# A helical minibinder at a tryptophan site on a transporter

A tryptophan is the landmark of this site on the target, a transporter or possibly one domain of it. Together with a nearby phenylalanine, it forms an aromatic patch bordered by lysines, arginines and a short loop. The binder is a helical miniprotein of 67 residues that lays its second helix across this patch.

Target sequence: MTDQPAAPAPQPPAQPRNPLHGITLEAMVVALQQYFGWEGLASRIPVRCFQSDPSVVSSLKFLRKTPWAREKVEGLYLFMLREQRRNASR

Starting binder sequence: SEEEYEEEAEEERDEERDRGYTPEDFADLILDYMQALPNAPPHMRRRTLRQLIFTMRRYRRAVARAQ

This is the structural model for those sequences.
Amino acid sequence: MTDQPAAPAPQPPAQPRNPLHGITLEAMVVALQQYFGWEGLASRIPVRCFQSDPSVVSSLKFLRKTPWAREKVEGLYLFMLREQRRNASR
Amino acid sequence: SEEEYEEEAEEERDEERDRGYTPEDFADLILDYMQALPNAPPHMRRRTLRQLIFTMRRYRRAVARAQ
Repeated sequence: MTDQPAAPAPQPPAQPRNPLHGITLEAMVVALQQYFGWEGLASRIPVRCFQSDPSVVSSLKFLRKTPWAREKVEGLYLFMLREQRRNASR
Repeated sequence: SEEEYEEEAEEERDEERDRGYTPEDFADLILDYMQALPNAPPHMRRRTLRQLIFTMRRYRRAVARAQ
């Protein structure tokens, strides 16, 4: 019920360049699809699995085998999180 | 022969890795790789091409099994 004084922010993880540790590729695709829609996702990352009969399952089949596309998904996911935080603080 | 048994064991392991993949799934992956190949980073283009070729072989095997 009472607000606690903020302790120092939790220290950054030992590997700060991997802020997605513990987040599955499936979770990222689901969140991106819910946030941008398939059309918005496809316009930002123009790969066929987001364009033609898109689904989480078909997207995972492609992304698991395509590291460079997976990196684009991870980058867009981080962008979405920053955007959501900005919007929530308003 | 024992070589035939080993080839069948390798084929069974490949089938387990592809469990749940239909010929249509492999056809979709082929199209995904074909569309992606021109936009792949230059250092990943050969790997993406290898994935396309490997998937084409898997597609042909899946179609043959569905016969």

All structures and binding effects here are computed predictions, and none has been measured. Each mutant is made from, and compared with, the best design up to that point, which I call the reference.

## The polar border

Gln35Glu, in the binder's helix 2, is worth a look, because it is predicted to impair binding. Gln35 hydrogen-bonds to the target backbone at Pro46 and Arg48 and rests against Val47 and Arg48, whereas the mutant cannot be placed reliably on the target. Glutamate has nearly the same shape but cannot donate a hydrogen bond, so I suspect this stretch of backbone needs the amide. Gln35 stays.

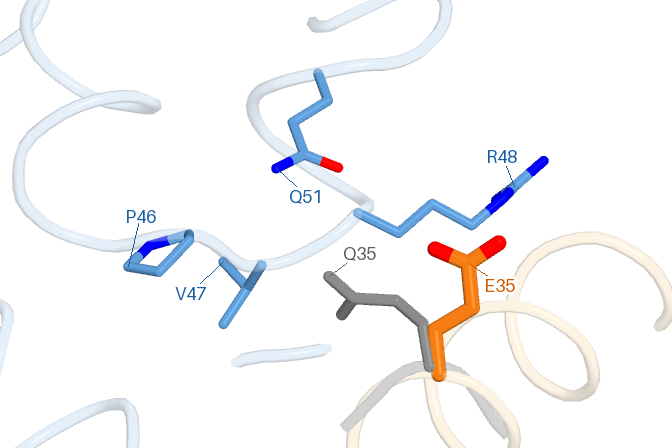
Gln35Glu beside target Pro46, Val47, Arg48 and Gln51, with the old side chain in gray, the new one in orange and the target's residues in blue. These views use one predicted model apiece and draw its polar contacts as dashes; the discussion ignores those that don't recur across predictions.

If Asp18Glu were made in helix 1, binding would probably be greatly improved. Asp18 has no steady partner on the target, but Glu18 forms a salt bridge with Lys65, presumably because the extra methylene supplies the missing reach. Binder Tyr33 also comes to rest on that lysine, although binder Arg17 now lies near the like charge of target Arg64. This mutant becomes the reference.

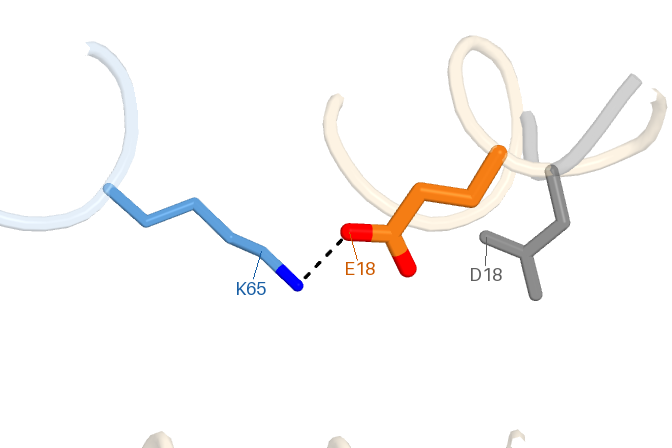
Asp18Glu with target Lys65.

Once Asn39Gln is introduced at the end of helix 2, the design is predicted to bind more tightly. Asn39 only grazes target Trp68, while Gln39 lies against the ring and hydrogen-bonds to the backbone of target Pro46. Here too, a longer side chain seems to deliver the same functional group to a partner. Gln39 is carried forward.

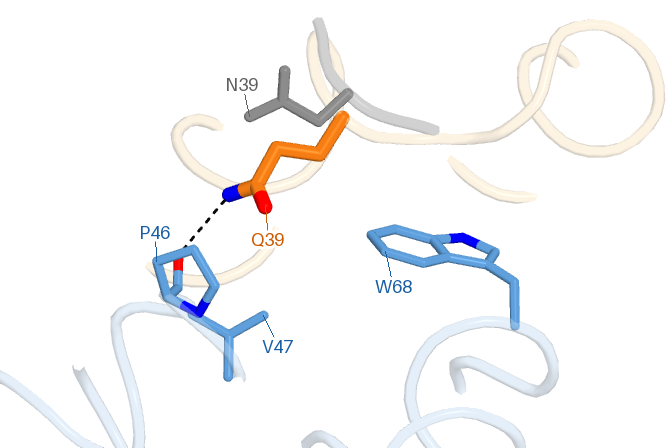
Asn39Gln with target Pro46, Val47 and Trp68.

## The middle of helix 2

My guess from the modelling is that Asp32Glu weakens binding. Binder Asp32 forms a salt bridge with target Arg48 and touches Cys49 and Phe62. Glu32 contacts the same residues but trades the salt bridge for hydrogen bonds to the backbone of Arg48 and Cys49. Nearby, binder Asp28 and Gln35 lose hydrogen bonds with Arg48, and Gln35 leaves target Val47 and bonds to target Gln51. Extra length apparently disturbs a network that already fits, so Asp32 stays.

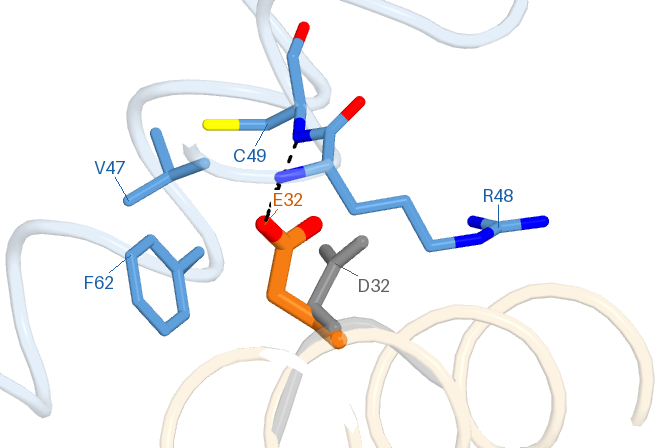
Asp32Glu among target Val47, Arg48, Cys49 and Phe62.

Ala36Ile deserves a look, because it is predicted to impair binding severely. The methyl group of binder Ala36 sits against both target Phe62 and Trp68, and with isoleucine no credible complex emerges. There is probably too little room between the helix and those rings for a larger, branched side chain. The reference keeps alanine.

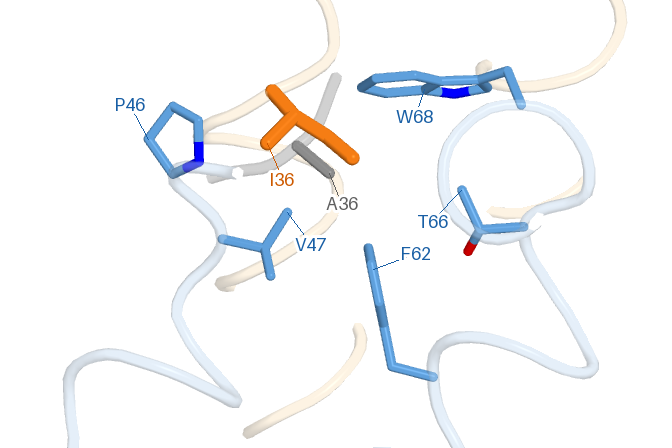
Ala36Ile with target Phe62, Trp68 and neighbouring loop residues.

If Tyr33Leu were made, binding would be expected to improve. Binder Tyr33 contacts target Phe62 and Lys65, and Leu33 keeps only Phe62 in this model. Lys65 instead gains packing from binder Leu29 and a hydrogen bond from binder Gln51, while losing packing from binder Asp14. Binder Arg47 also comes off target Pro67. My reading is that removing the bulky ring lets its neighbours settle better around the lysine. Leu33 joins the reference.

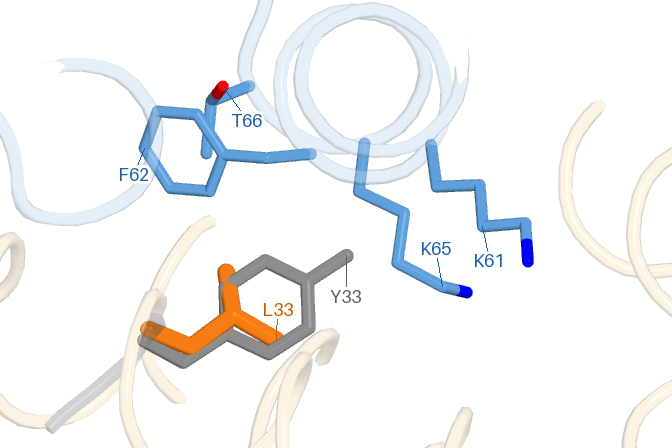
Tyr33Leu with target Lys61, Phe62, Lys65 and Thr66.

## Around the rim of the aromatic patch

Once Asp28Asn is introduced in helix 2, predicted binding is neither tighter nor weaker. The salt bridge to target Arg48 gives way to hydrogen bonds from the side chain and backbone of Asn28, and binder Leu33 picks up target Lys65. These contacts may make up for the lost charge, especially as binder Asp32 still pairs with the arginine. Asp28 is retained.

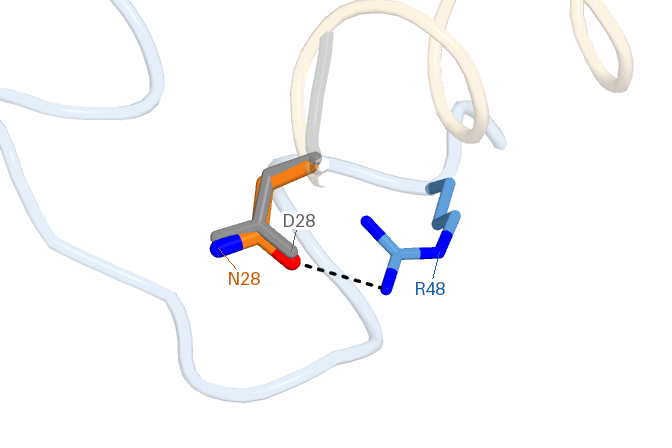
Asp28Asn with target Arg48.

I expect that Ala40Gly, in the loop after helix 2, leaves binding about unchanged. Ala40 rests on target Trp68, which glycine hardly reaches, and the ring also loses its packing with binder Ala36 and its hydrogen bond with binder Thr48. Gains elsewhere may compensate: binder Leu33, Gln35 and Arg47 pick up target Lys65, Gln51 and Pro67, respectively. The mutation is not kept.

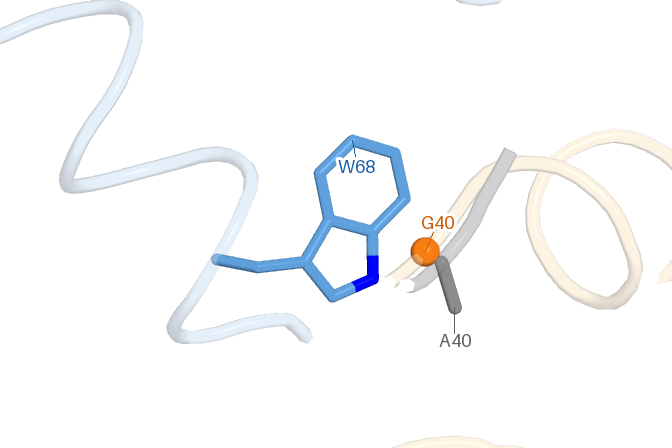
Ala40Gly with target Trp68.

Tyr21Phe, in the loop after helix 1, is worth noting, because it hardly moves predicted binding. Either ring lies against target Lys61, which suggests that the hydroxyl adds little to the contact. Tyr21 stays.

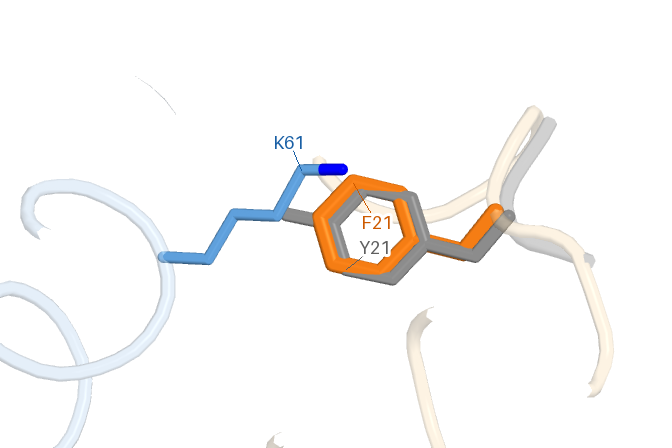
Tyr21Phe with target Lys61.

If Asp14Glu were made in helix 1, binding would probably be much the same. Both acids form a salt bridge with target Lys65, and the mutant adds a contact between that lysine and binder Leu33. Since aspartate already reaches its partner, extra length seems to offer nothing, and the reference is unchanged.

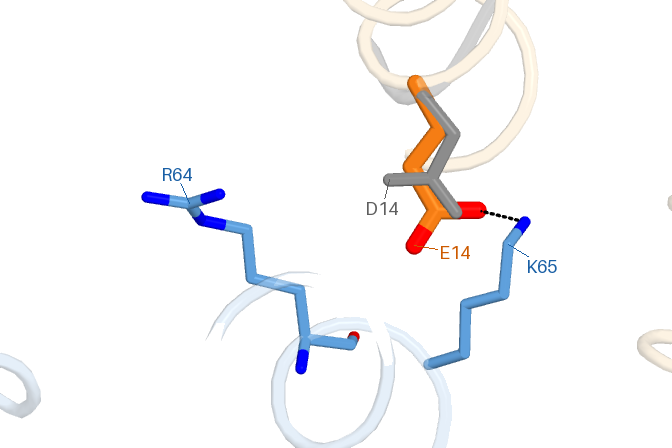
Asp14Glu with target Arg64 and Lys65.

With Leu31Met introduced in helix 2, the design is predicted to bind about as well as before. Methionine leans on target Arg48 as leucine does, and binder Arg47 regains target Pro67. Either hydrophobic side chain seems adequate beside the arginine, so Leu31 remains.

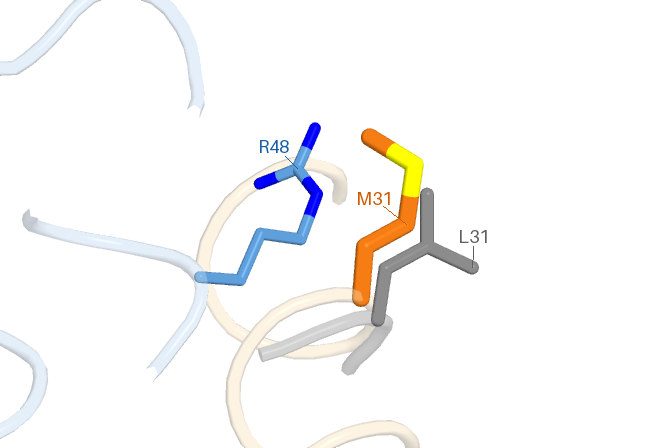
Leu31Met with target Arg48.

My prediction is that Met44Ile, in helix 3, weakens binding. Met44 spans target Pro67 and Trp68, whereas Ile44 touches only the tryptophan. Binder Arg58 also comes close to the like charge of target Lys65. The likelier cause, I think, is that a shorter, branched side chain cannot cover both rings as flexible methionine does. Met44 stays.

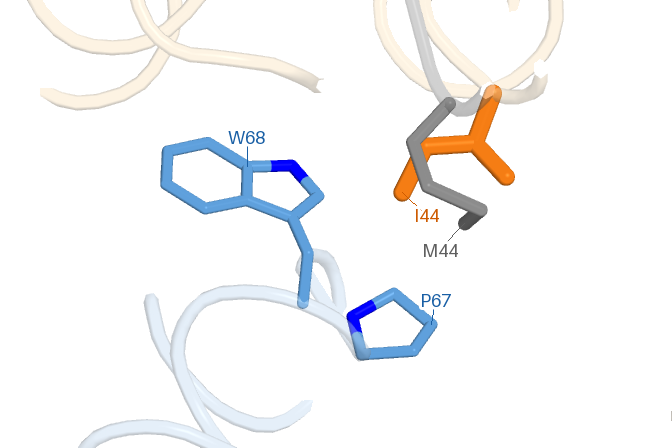
Met44Ile with target Pro67 and Trp68.

Asp14Asn, back in helix 1, merits a look, because it is predicted to improve binding. The salt bridge with target Lys65 is replaced by a hydrogen bond to the backbone of target Arg64, and binder Leu33 settles against Lys65. The gain comes even though binder Arg47 and Arg58 approach the like charges of target Arg70 and Lys65, respectively. With binder Glu18 already pairing with the lysine, an amide that engages the backbone may be more useful here than either acid. Asn14 enters the reference.

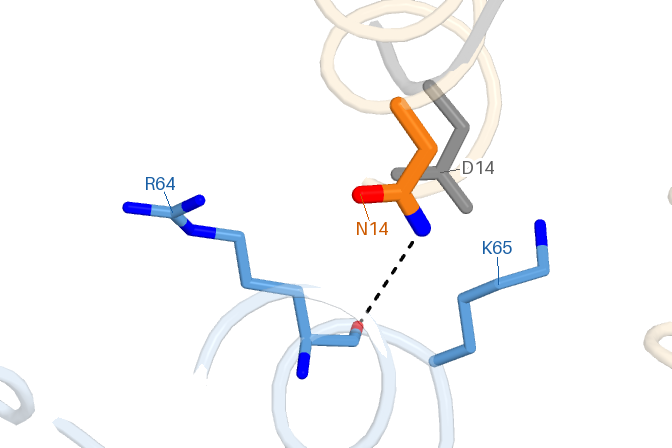
Asp14Asn with target Arg64 and Lys65.

If Leu31Tyr were made, predicted binding would be essentially untouched. Tyrosine lies against target Arg48 just as leucine and methionine do, so this binder position appears to have room for a ring without profiting from one. Leu31 is kept.

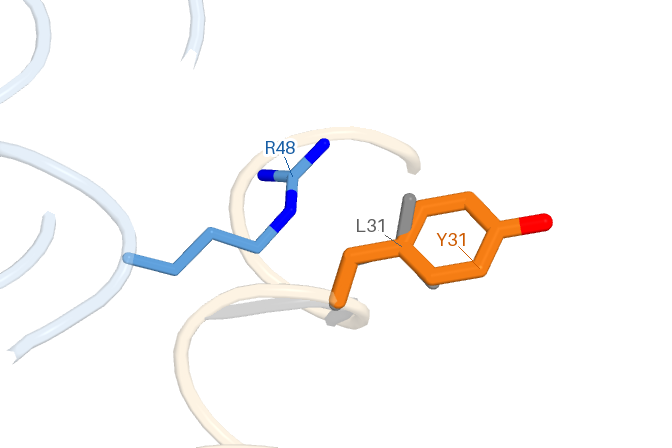
Leu31Tyr with target Arg48.

## Packing along the target from Lys61 to Trp68

Once Ala40Phe is introduced, the design is predicted to become a much weaker binder. Ala40 sits directly against target Trp68, and the mutant has no well-defined bound arrangement. Given that glycine is tolerated, I infer that this loop position can lose volume but cannot hold a phenyl ring. Ala40 stays.

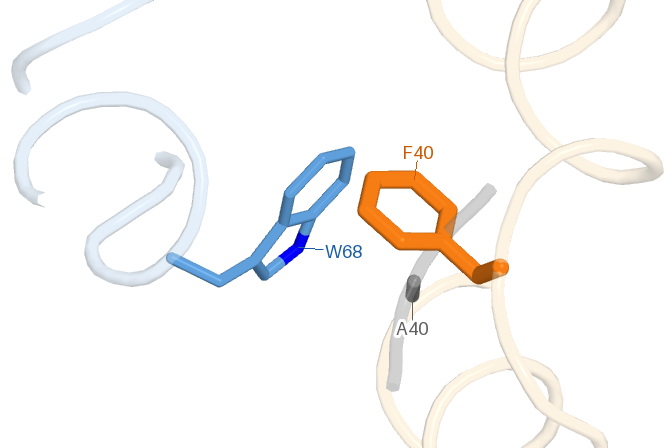
Ala40Phe laid onto the earlier design's pose, with target Trp68.

My guess from the model is that Tyr21Phe, now on the reference carrying Asn14, leaves binding unchanged. Phenylalanine again preserves the contact with target Lys61, so the hydroxyl looks dispensable in both backgrounds. The reference keeps Tyr21.

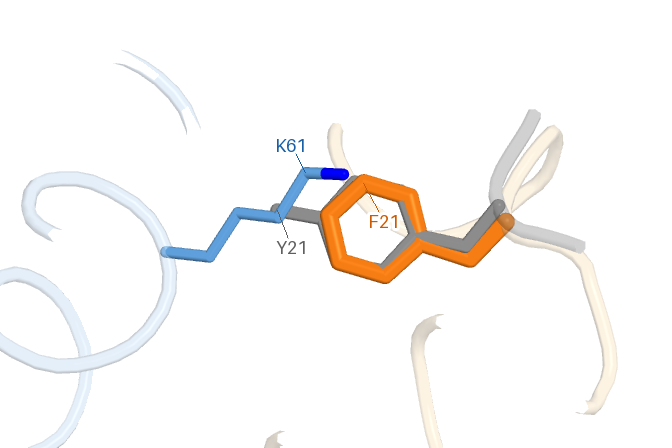
Tyr21Phe beside target Lys61.

Thr48Tyr, in helix 3, is worth examining, because it is predicted to impair binding greatly. Thr48 hydrogen-bonds to target Trp68, while the mutant's position on the target is too uncertain to assign contacts. Ala40Gly loses the same bond at no net cost, so I suspect the bulk of tyrosine more than the missing bond. Thr48 is retained.

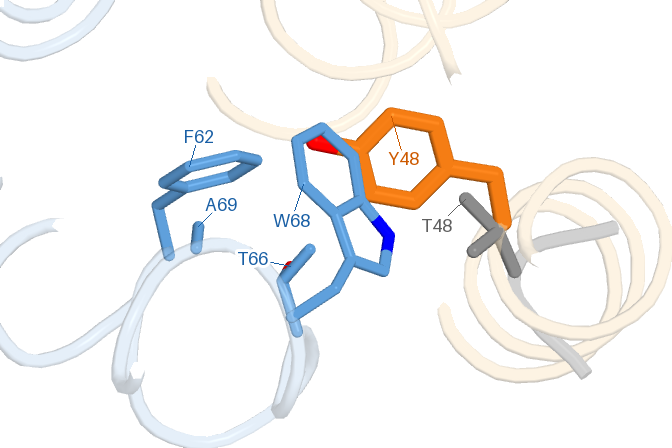
Thr48Tyr laid onto the earlier design's pose, with target Phe62, Thr66, Trp68 and Ala69.

If Pro41Ile were made, binding would probably be badly compromised. Pro41 lies against target Trp68 from the loop between binder helices 2 and 3, and the mutant yields no convincing complex. Proline both restrains a backbone and stacks well on aromatic rings. Either role could matter, and the contacts cannot separate them. Pro41 stays.

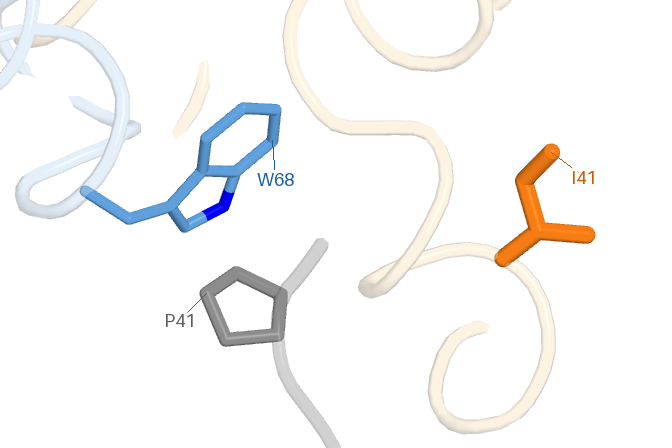
Pro41Ile laid onto the earlier design's pose, with target Trp68.

Once Leu29Tyr is introduced in helix 2, predicted binding becomes far weaker. Leu29 fits against target Phe62 and Lys65, but with tyrosine the model finds no dependable way to seat the binder. A rigid ring with a polar tip may not fit that space, and the reference keeps leucine.

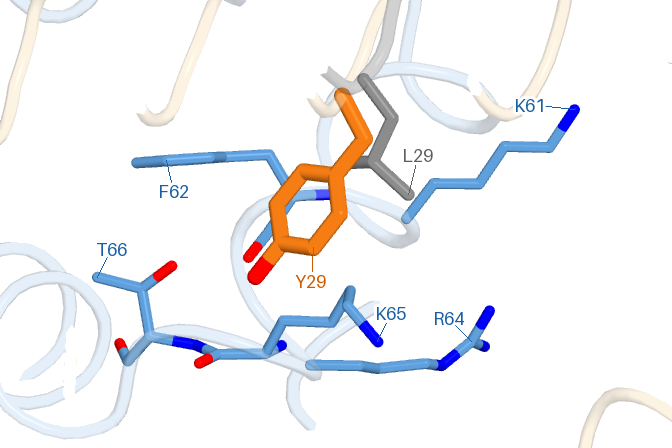
Leu29Tyr laid onto the earlier design's pose, with target Lys61, Phe62, Arg64, Lys65 and Thr66.

## The interface as a whole

The best design of the series is Asp14Asn/Asp18Glu/Tyr33Leu/Asn39Gln. It is predicted to bind far better than the starting sequence, and its interface is modelled with confidence.

Final binder sequence: SEEEYEEEAEEERNEERERGYTPEDFADLILDLMQALPQAPPHMRRRTLRQLIFTMRRYRRAVARAQ

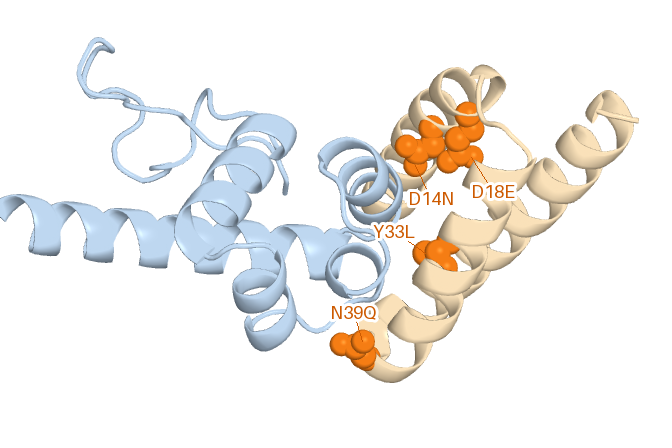
The whole final complex, with the target in pale blue, the binder in pale orange and the side chains that differ from the start as orange spheres.

The predictions favor a closely fitted, mostly nonpolar surface over target Phe62 and Trp68. On the binder, that means leucines at 29 and 33, alanine at 36, alanine or glycine at 40, proline at 41, a methionine at 44 that also reaches target Pro67, and a small polar threonine at 48.

Around that core, they favor polar groups of matched length. Binder Glu18 pairs with target Lys65, while the shorter Asp32 suits target Arg48. Amides do best where the binder meets target backbone, with Asn14 at Arg64, Gln35 at Pro46 and Arg48, and Gln39 at Pro46. Binder positions 21, 28 and 31 are more forgiving, accepting tyrosine or phenylalanine, aspartate or asparagine, and several hydrophobic side chains, respectively.

The changes to avoid in the binder, by these predictions, are added bulk at 29, 36, 40 and 48, isoleucine in place of Pro41 or Met44, and glutamate at 32 or 35, however inviting the target's positive charge may look.